Target, uroporphyrin-III C-methyltransferase: MDDYQLNMKRVYEKPEKEDGYRILVDRIWPRGVSKDKAAINEWAKEITPTSTIRKEFDHQPQKFEWFKQAYWTELTDNPRLEPFLIHVFEQLEQTPVTFVYAAKDEEFNHVVVLMDYIKTIKAT

Starting antibody Fv (each chain numbered sequentially; H: heavy, L: light, target residues unprefixed): VH: EVQLVQSGAEVKKPGSSVKVSCKASGGISFGDRISWVRQAPGQGLEWMGGISFGYGTTNYAQKFQGRVTITADESTSTAYMELSSLRSEDTAVYYCARSRGYYLFDGFDSWGQGTLVTVSS VL: NFMLTQPHSVSESPGKTVTISCTRSSGIKYFRLYYWYQQRPGSAPTTVIYRGDERPSGVPDRFSGSIDSSSNSASLTISGLKTEDEADYYCQSYSLSNKAFVFGGGTKLTVL

Co-folded model of the target and the binder:
Amino acid sequence: MDDYQLNMKRVYEKPEKEDGYRILVDRIWPRGVSKDKAAINEWAKEITPTSTIRKEFDHQPQKFEWFKQAYWTELTDNPRLEPFLIHVFEQLEQTPVTFVYAAKDEEFNHVVVLMDYIKTIKAT
Amino acid sequence: EVQLVQSGAEVKKPGSSVKVSCKASGGISFGDRISWVRQAPGQGLEWMGGISFGYGTTNYAQKFQGRVTITADESTSTAYMELSSLRSEDTAVYYCARSRGYYLFDGFDSWGQGTLVTVSS
Amino acid sequence: NFMLTQPHSVSESPGKTVTISCTRSSGIKYFRLYYWYQQRPGSAPTTVIYRGDERPSGVPDRFSGSIDSSSNSASLTISGLKTEDEADYYCQSYSLSNKAFVFGGGTKLTVL
Repeated sequence: MDDYQLNMKRVYEKPEKEDGYRILVDRIWPRGVSKDKAAINEWAKEITPTSTIRKEFDHQPQKFEWFKQAYWTELTDNPRLEPFLIHVFEQLEQTPVTFVYAAKDEEFNHVVVLMDYIKTIKAT
Repeated sequence: EVQLVQSGAEVKKPGSSVKVSCKASGGISFGDRISWVRQAPGQGLEWMGGISFGYGTTNYAQKFQGRVTITADESTSTAYMELSSLRSEDTAVYYCARSRGYYLFDGFDSWGQGTLVTVSS
Repeated sequence: NFMLTQPHSVSESPGKTVTISCTRSSGIKYFRLYYWYQQRPGSAPTTVIYRGDERPSGVPDRFSGSIDSSSNSASLTISGLKTEDEADYYCQSYSLSNKAFVFGGGTKLTVL
């Protein structure tokens, strides 16, 4: 079953038509980006990592395995997650969806964890 | 490969408690989970709850909340399930089963041999 | 919360193919995390399909799993049916909202 693609992209990269529906998945609005220039369709801060685990992780790659488990636990306990996933899957029937984020490290961040979660549970 | 070995059969009176053990004889990795599943005579499988090794996080089926306690001893790679206030309808075979890795939604790749618990007066 | 519905029983002749369905009553559309367990009489369950369509080591390739995401269902298919396949088969999935595993009611497979 084919549907549109789910992608991730830093908020500081230029918005493109191919991004489709753009969802900001950061808890705090990115510095130095106006709402107009960010071209955000939705801000999903309620499913992002809490400040507690985010500060403990502190962007340290050696802590990433711990961070994945911690964030995964928060997602599993979060009552907002299932409605968010239903919404994302419905959007993917109509358009590409791009998770937008500020973190500089494109490999060791919370969006990688969230993308892996979704790709694990979603049928194609 | 992990093998799950459970404690032996038990006969219990109504109102008492039972504690069943499940040892992972190949060891168990950080983050792996042990779940408990029961099966009454002639009936299907019913998930009771589980525990993660390392994190110690437990979750319980609503039906058993307040009556079941699941614990783990990480030094021996052993999980325990205690069911209290036993009734005759708690007569069942109790299985432990393992899920690998970070994802709480992953199903079971290994099963214990089962422990028969009989509740009779 | 949701239920998993399986047929109560199925039967088929040796050498033929049988398909056992598992339908999820509600929840996330396109969910793929279904698991299948075989239980012979008097024995513990064993896992035959993991994450919708993966076979654990030691499971014959005549066992296959598939997902029909449009109908919110999964299927277990056993081809080249053997008498040793006679068992109860359970599907399982996960409820994100309840943080709980859910089993189907089981399907008794008879090989005639």

Every structure and binding effect described here was predicted by computation, not measured.

## Mutant 1

In simulations, L:R32S was predicted to bind far less favorably than the starting design, which remained the template. In CDR-L1, L:R32 had hydrogen-bonded to the backbones of T120 and I121 and lain along I121, K122 and A123. The mutant could not be placed reliably, perhaps because serine was too short to cover that stretch.

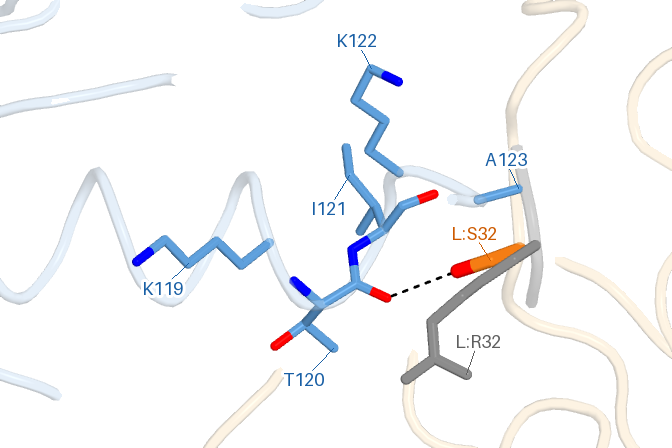
L:R32S beside target residues K119 to A123, with the old side chain gray, the new one orange and the target blue. Here and below, any dashes link polar atoms that lie close in one sampled model; some don't hold up in repeat predictions, and the text doesn't count them.

## Mutant 2

L:G27N appeared highly detrimental to predicted binding. L:G27 had only grazed E82, so its contacts did not explain why no dependable pose emerged. The loop may have needed glycine's small size or backbone freedom.

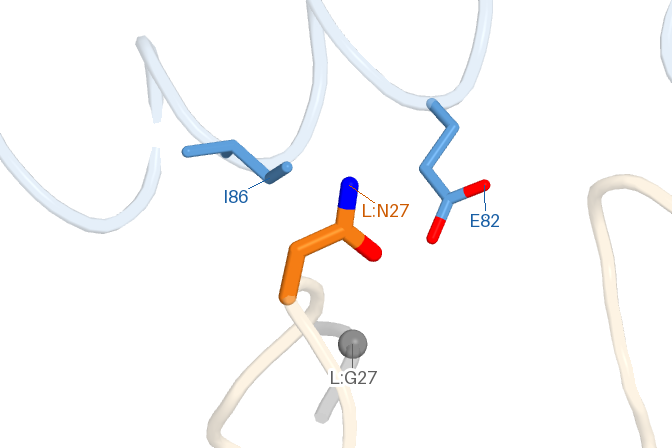
L:G27N laid onto the template's pose, near E82 and I86.

## Mutant 3

With H:Y102W + L:Y30N + L:R32Y + L:K99R, binding was expected to weaken sharply. In the template, H:Y102 had rested on Q69, L:Y30 had hydrogen-bonded to E93 and A123, L:R32 had held T120 to A123, and L:K99 had formed a salt bridge with D77. The new complex was uncertain, and no single swap could be blamed.

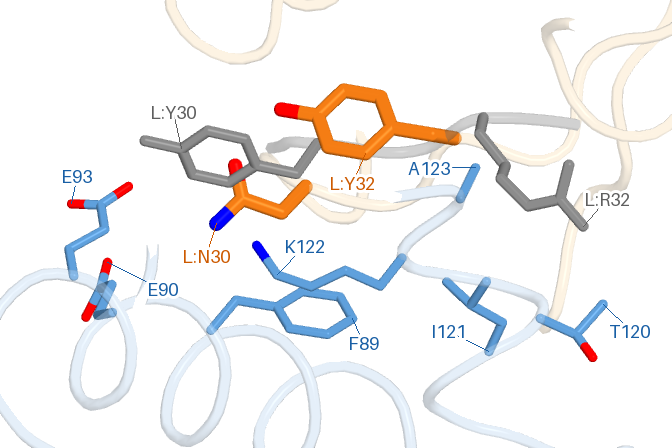
L:R32Y and L:Y30N near F89, E93 and T120 to A123.

## Mutant 4

The prediction for L:Y30G + L:F31I was favorable, and this mutant became the template. L:G30 gave up tyrosine's contacts with E93 but kept the backbone hydrogen bond to A123, which required no side chain. L:I31 only brushed I121, where phenylalanine had packed. Elsewhere, L:I28 gained I86 and L:I67 reached A123, suggesting that less bulk let the light chain settle differently.

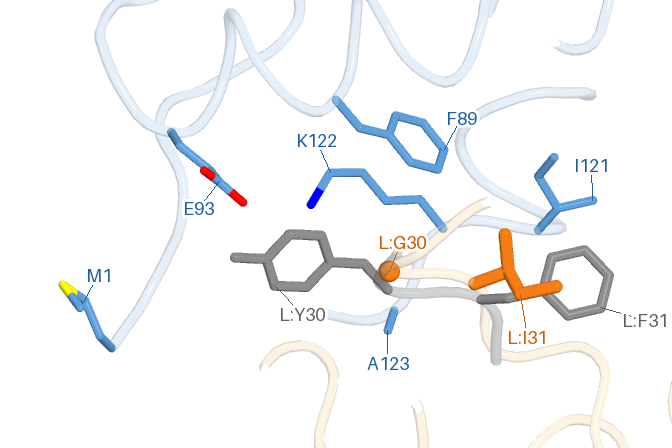
L:Y30G and L:F31I near F89, E93 and I121 to A123.

## Mutant 5

H:F105L + L:I28V + L:K29F + L:K99S was flagged for a large predicted affinity loss. H:F105 had covered Y117, T120 and I121, while L:I28 had nestled against L85, I86 and F89. L:K29 had skimmed F89, and L:K99 had paired with D77. Shrinking two hydrophobic side chains while removing a salt bridge was plausibly costly, but there was no trustworthy structure to check.

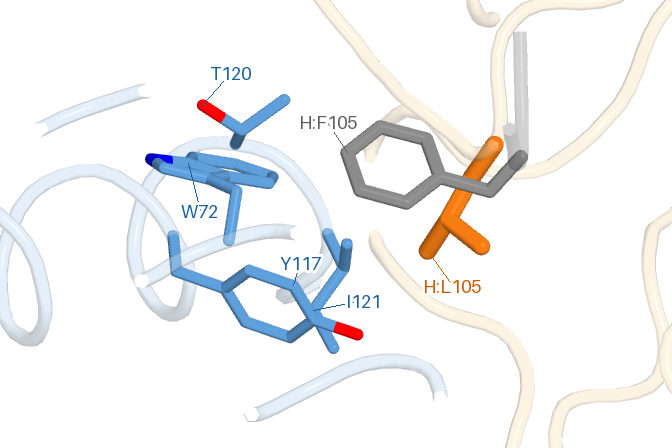
H:F105L laid onto the template's pose, near W72, Y117, T120 and I121.

## Mutant 6

Carrying H:Y103D, the modelled antibody bound much less readily. The CDR-H3 tyrosine had leaned on W72, whereas aspartate found no lasting partner. The pose shifted, separating H:F105 from T120 and breaking the salt bridge between L:K99 and D77. A negative charge probably sat poorly near aromatic W72 and acidic D116.

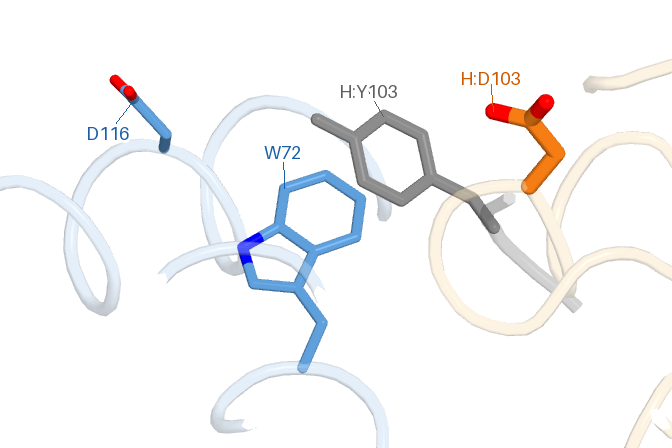
H:Y103D near W72 and D116.

## Mutant 7

L:L96F was predicted to bind more favorably than the template and replaced it. In CDR-L3, leucine had contacted E82, and phenylalanine reached L81 as well. The larger ring presumably buried more nonpolar surface on that helix.

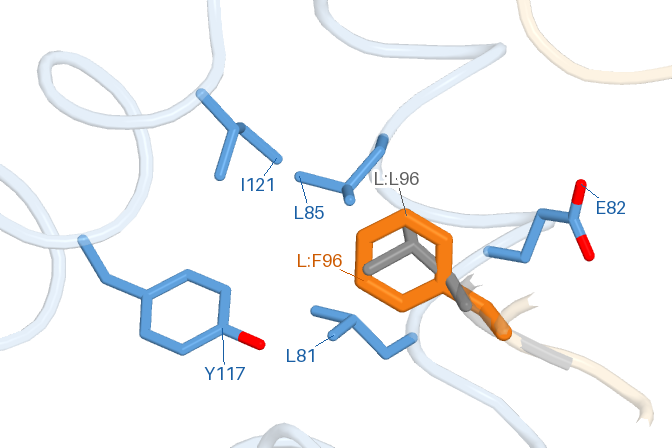
L:L96F near L81, E82, L85, Y117 and I121.

## Mutant 8

H:Y55L appeared inconsequential for predicted binding and was not kept. The CDR-H2 tyrosine's hydrogen bond to Q69 disappeared, and leucine made no stable contact in its place. That bond seemed to contribute little, perhaps because water could satisfy Q69 equally well.

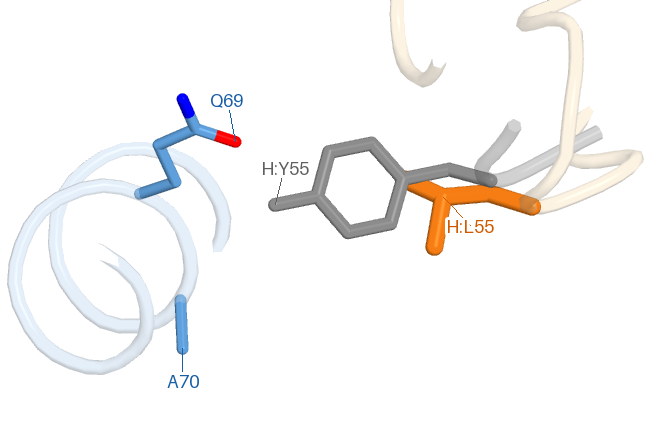
H:Y55L near Q69 and A70.

## Mutant 9

With H:Y103V, binding was expected to strengthen, and the swap entered the template. Tyrosine had touched W72, Y117 and T120, while valine kept only W72. However, H:F105 gained packing on W72, L:R32 on T120 and L:F96 on T76. A compact nonpolar residue may have let these side chains close in without introducing aspartate's charge.

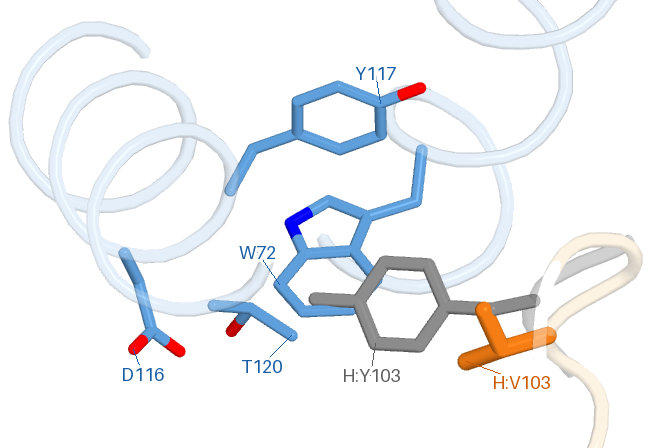
H:Y103V near W72, D116, Y117 and T120.

## Mutant 10

The prediction for H:F105L + L:G30K + L:L33D + L:K99V was strongly unfavorable. H:F105 had spanned W72, Y117, T120 and I121, L:G30 had bonded to the A123 backbone, L:L33 had lain against I121, and L:K99 against D77. No convincing pose remained. Losing the ring or putting a charge beside I121 could have hurt, though neither was tested alone.

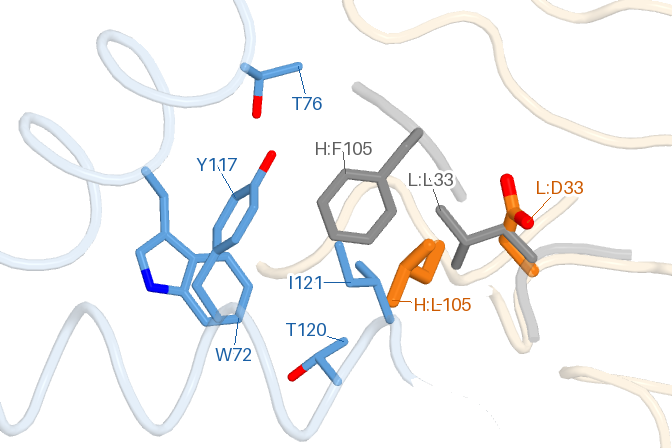
H:F105L and L:L33D laid onto the template's pose, near W72, T76, Y117, T120 and I121.

## Mutant 11

L:I31F + L:R32V + L:F96S + L:K99H was flagged for a steep drop in computed affinity. L:I31 had made only glancing contacts, but L:R32 had gripped T120 to A123, L:F96 had covered T76 and L81, and L:K99 had met D77. As with both earlier replacements of L:R32, the complex was unresolved, although the accompanying swaps may have contributed.

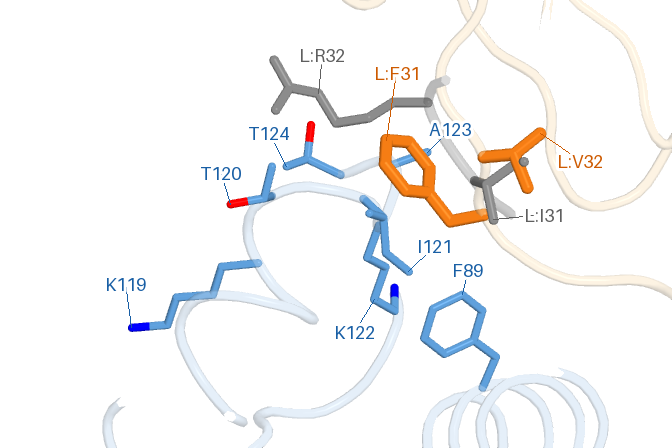
L:R32V and L:I31F laid onto the template's pose, near F89 and K119 to T124.

## Mutant 12

Carrying H:Y55L + H:T57K + H:Y102L + H:D106F, the antibody was predicted to bind more readily and became the template. Two previously unengaged positions joined the interface: H:K57 formed a salt bridge with D77, and H:F106 settled onto Y117, T120 and I121. H:L55 traded the Q69 hydrogen bond for packing against Q69 and A70, while H:L102 kept Q69 and W72 and added K68.

Around them, H:F30 reached W66 and Q69, H:F105 exchanged Y117 for T76, H:V103 left W72, and H:L104 left T76. The new charge pair and hydrophobic cover were plausible sources of the gain, but their shares could not be separated.

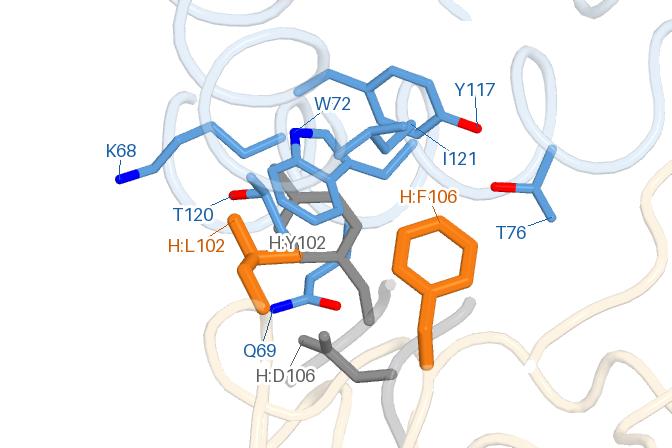
H:Y102L and H:D106F, with the old binder laid onto the new pose, near K68, Q69, W72, Y117, T120 and I121.

## Mutant 13

In simulations, L:I31F + L:F96L was predicted to bind less favorably than the template. Either residue at L:31 packed against I121, but L:L96 only skirted the surface where phenylalanine had engaged T76, L81, E82 and I121. L:I28 traded L85 for E82 and H:L55 lost Q69, although L:R32 and L:L33 gained packing on I121 and T120, respectively. Given mutant 7, losing the L:96 ring seemed the likelier cause.

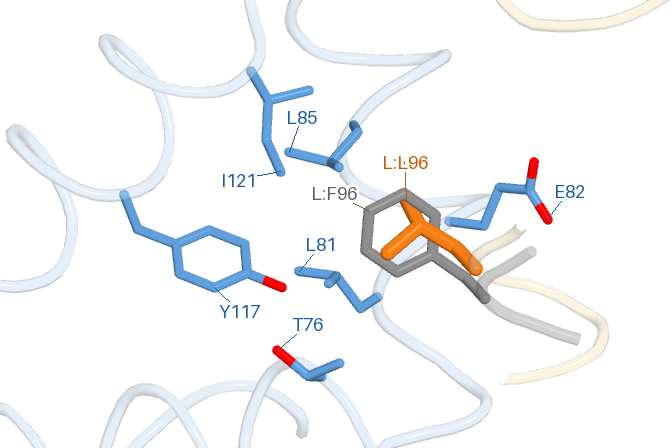
L:F96L near T76, L81, E82, L85, Y117 and I121.

## Mutant 14

H:L102Y + L:I28S appeared severely detrimental to predicted binding. H:Y102 retained leucine's contacts with K68, Q69 and W72, and L:R32 gained packing on I121. L:S28, however, let go of L85, I86 and F89. Leaving that hydrophobic patch uncovered by a small polar side chain probably explained much of the loss, though the swap was not isolated.

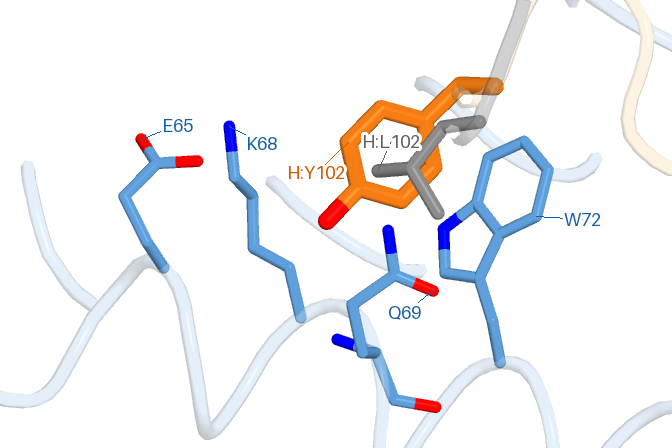
H:L102Y near E65, K68, Q69 and W72.

## Final design

Mutant 12 was the best overall and was predicted to bind far better than the start, with a confidently modelled interface. It carried H:Y55L + H:T57K + H:Y102L + H:Y103V + H:D106F + L:Y30G + L:F31I + L:L96F.

Final sequence: VH: EVQLVQSGAEVKKPGSSVKVSCKASGGISFGDRISWVRQAPGQGLEWMGGISFGLGKTNYAQKFQGRVTITADESTSTAYMELSSLRSEDTAVYYCARSRGLVLFFGFDSWGQGTLVTVSS VL: NFMLTQPHSVSESPGKTVTISCTRSSGIKGIRLYYWYQQRPGSAPTTVIYRGDERPSGVPDRFSGSIDSSSNSASLTISGLKTEDEADYYCQSYSFSNKAFVFGGGTKLTVL

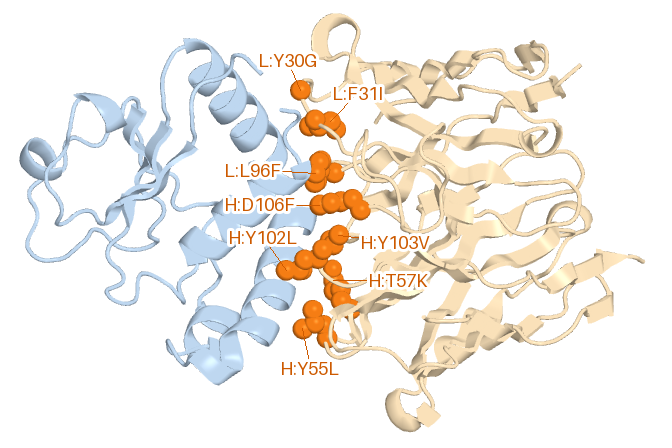
The final complex, with the target pale blue, the binder pale orange and side chains that differ from the start as orange spheres.

## What the target favored

The predictions favored hydrophobic side chains across the target's helices: L:I28 on L85, I86 and F89, H:L102 near Q69 and W72, H:F105 on W72 and T76, H:F106 on Y117, T120 and I121, and L:L33 on I121. Single swaps supported an aromatic ring at L:96, beside L81, and a compact nonpolar residue at H:103. Polar anchors completed the interface, with L:R32 bonding to the backbone of K119 to I121 and the lysines H:K57 and L:K99 meeting D77.

The predictions disfavored serine at L:32, asparagine at L:27 and aspartate at H:103. They also went against every combination that replaced L:R32 or L:K99, or that shrank L:I28, L:F96 or H:F105.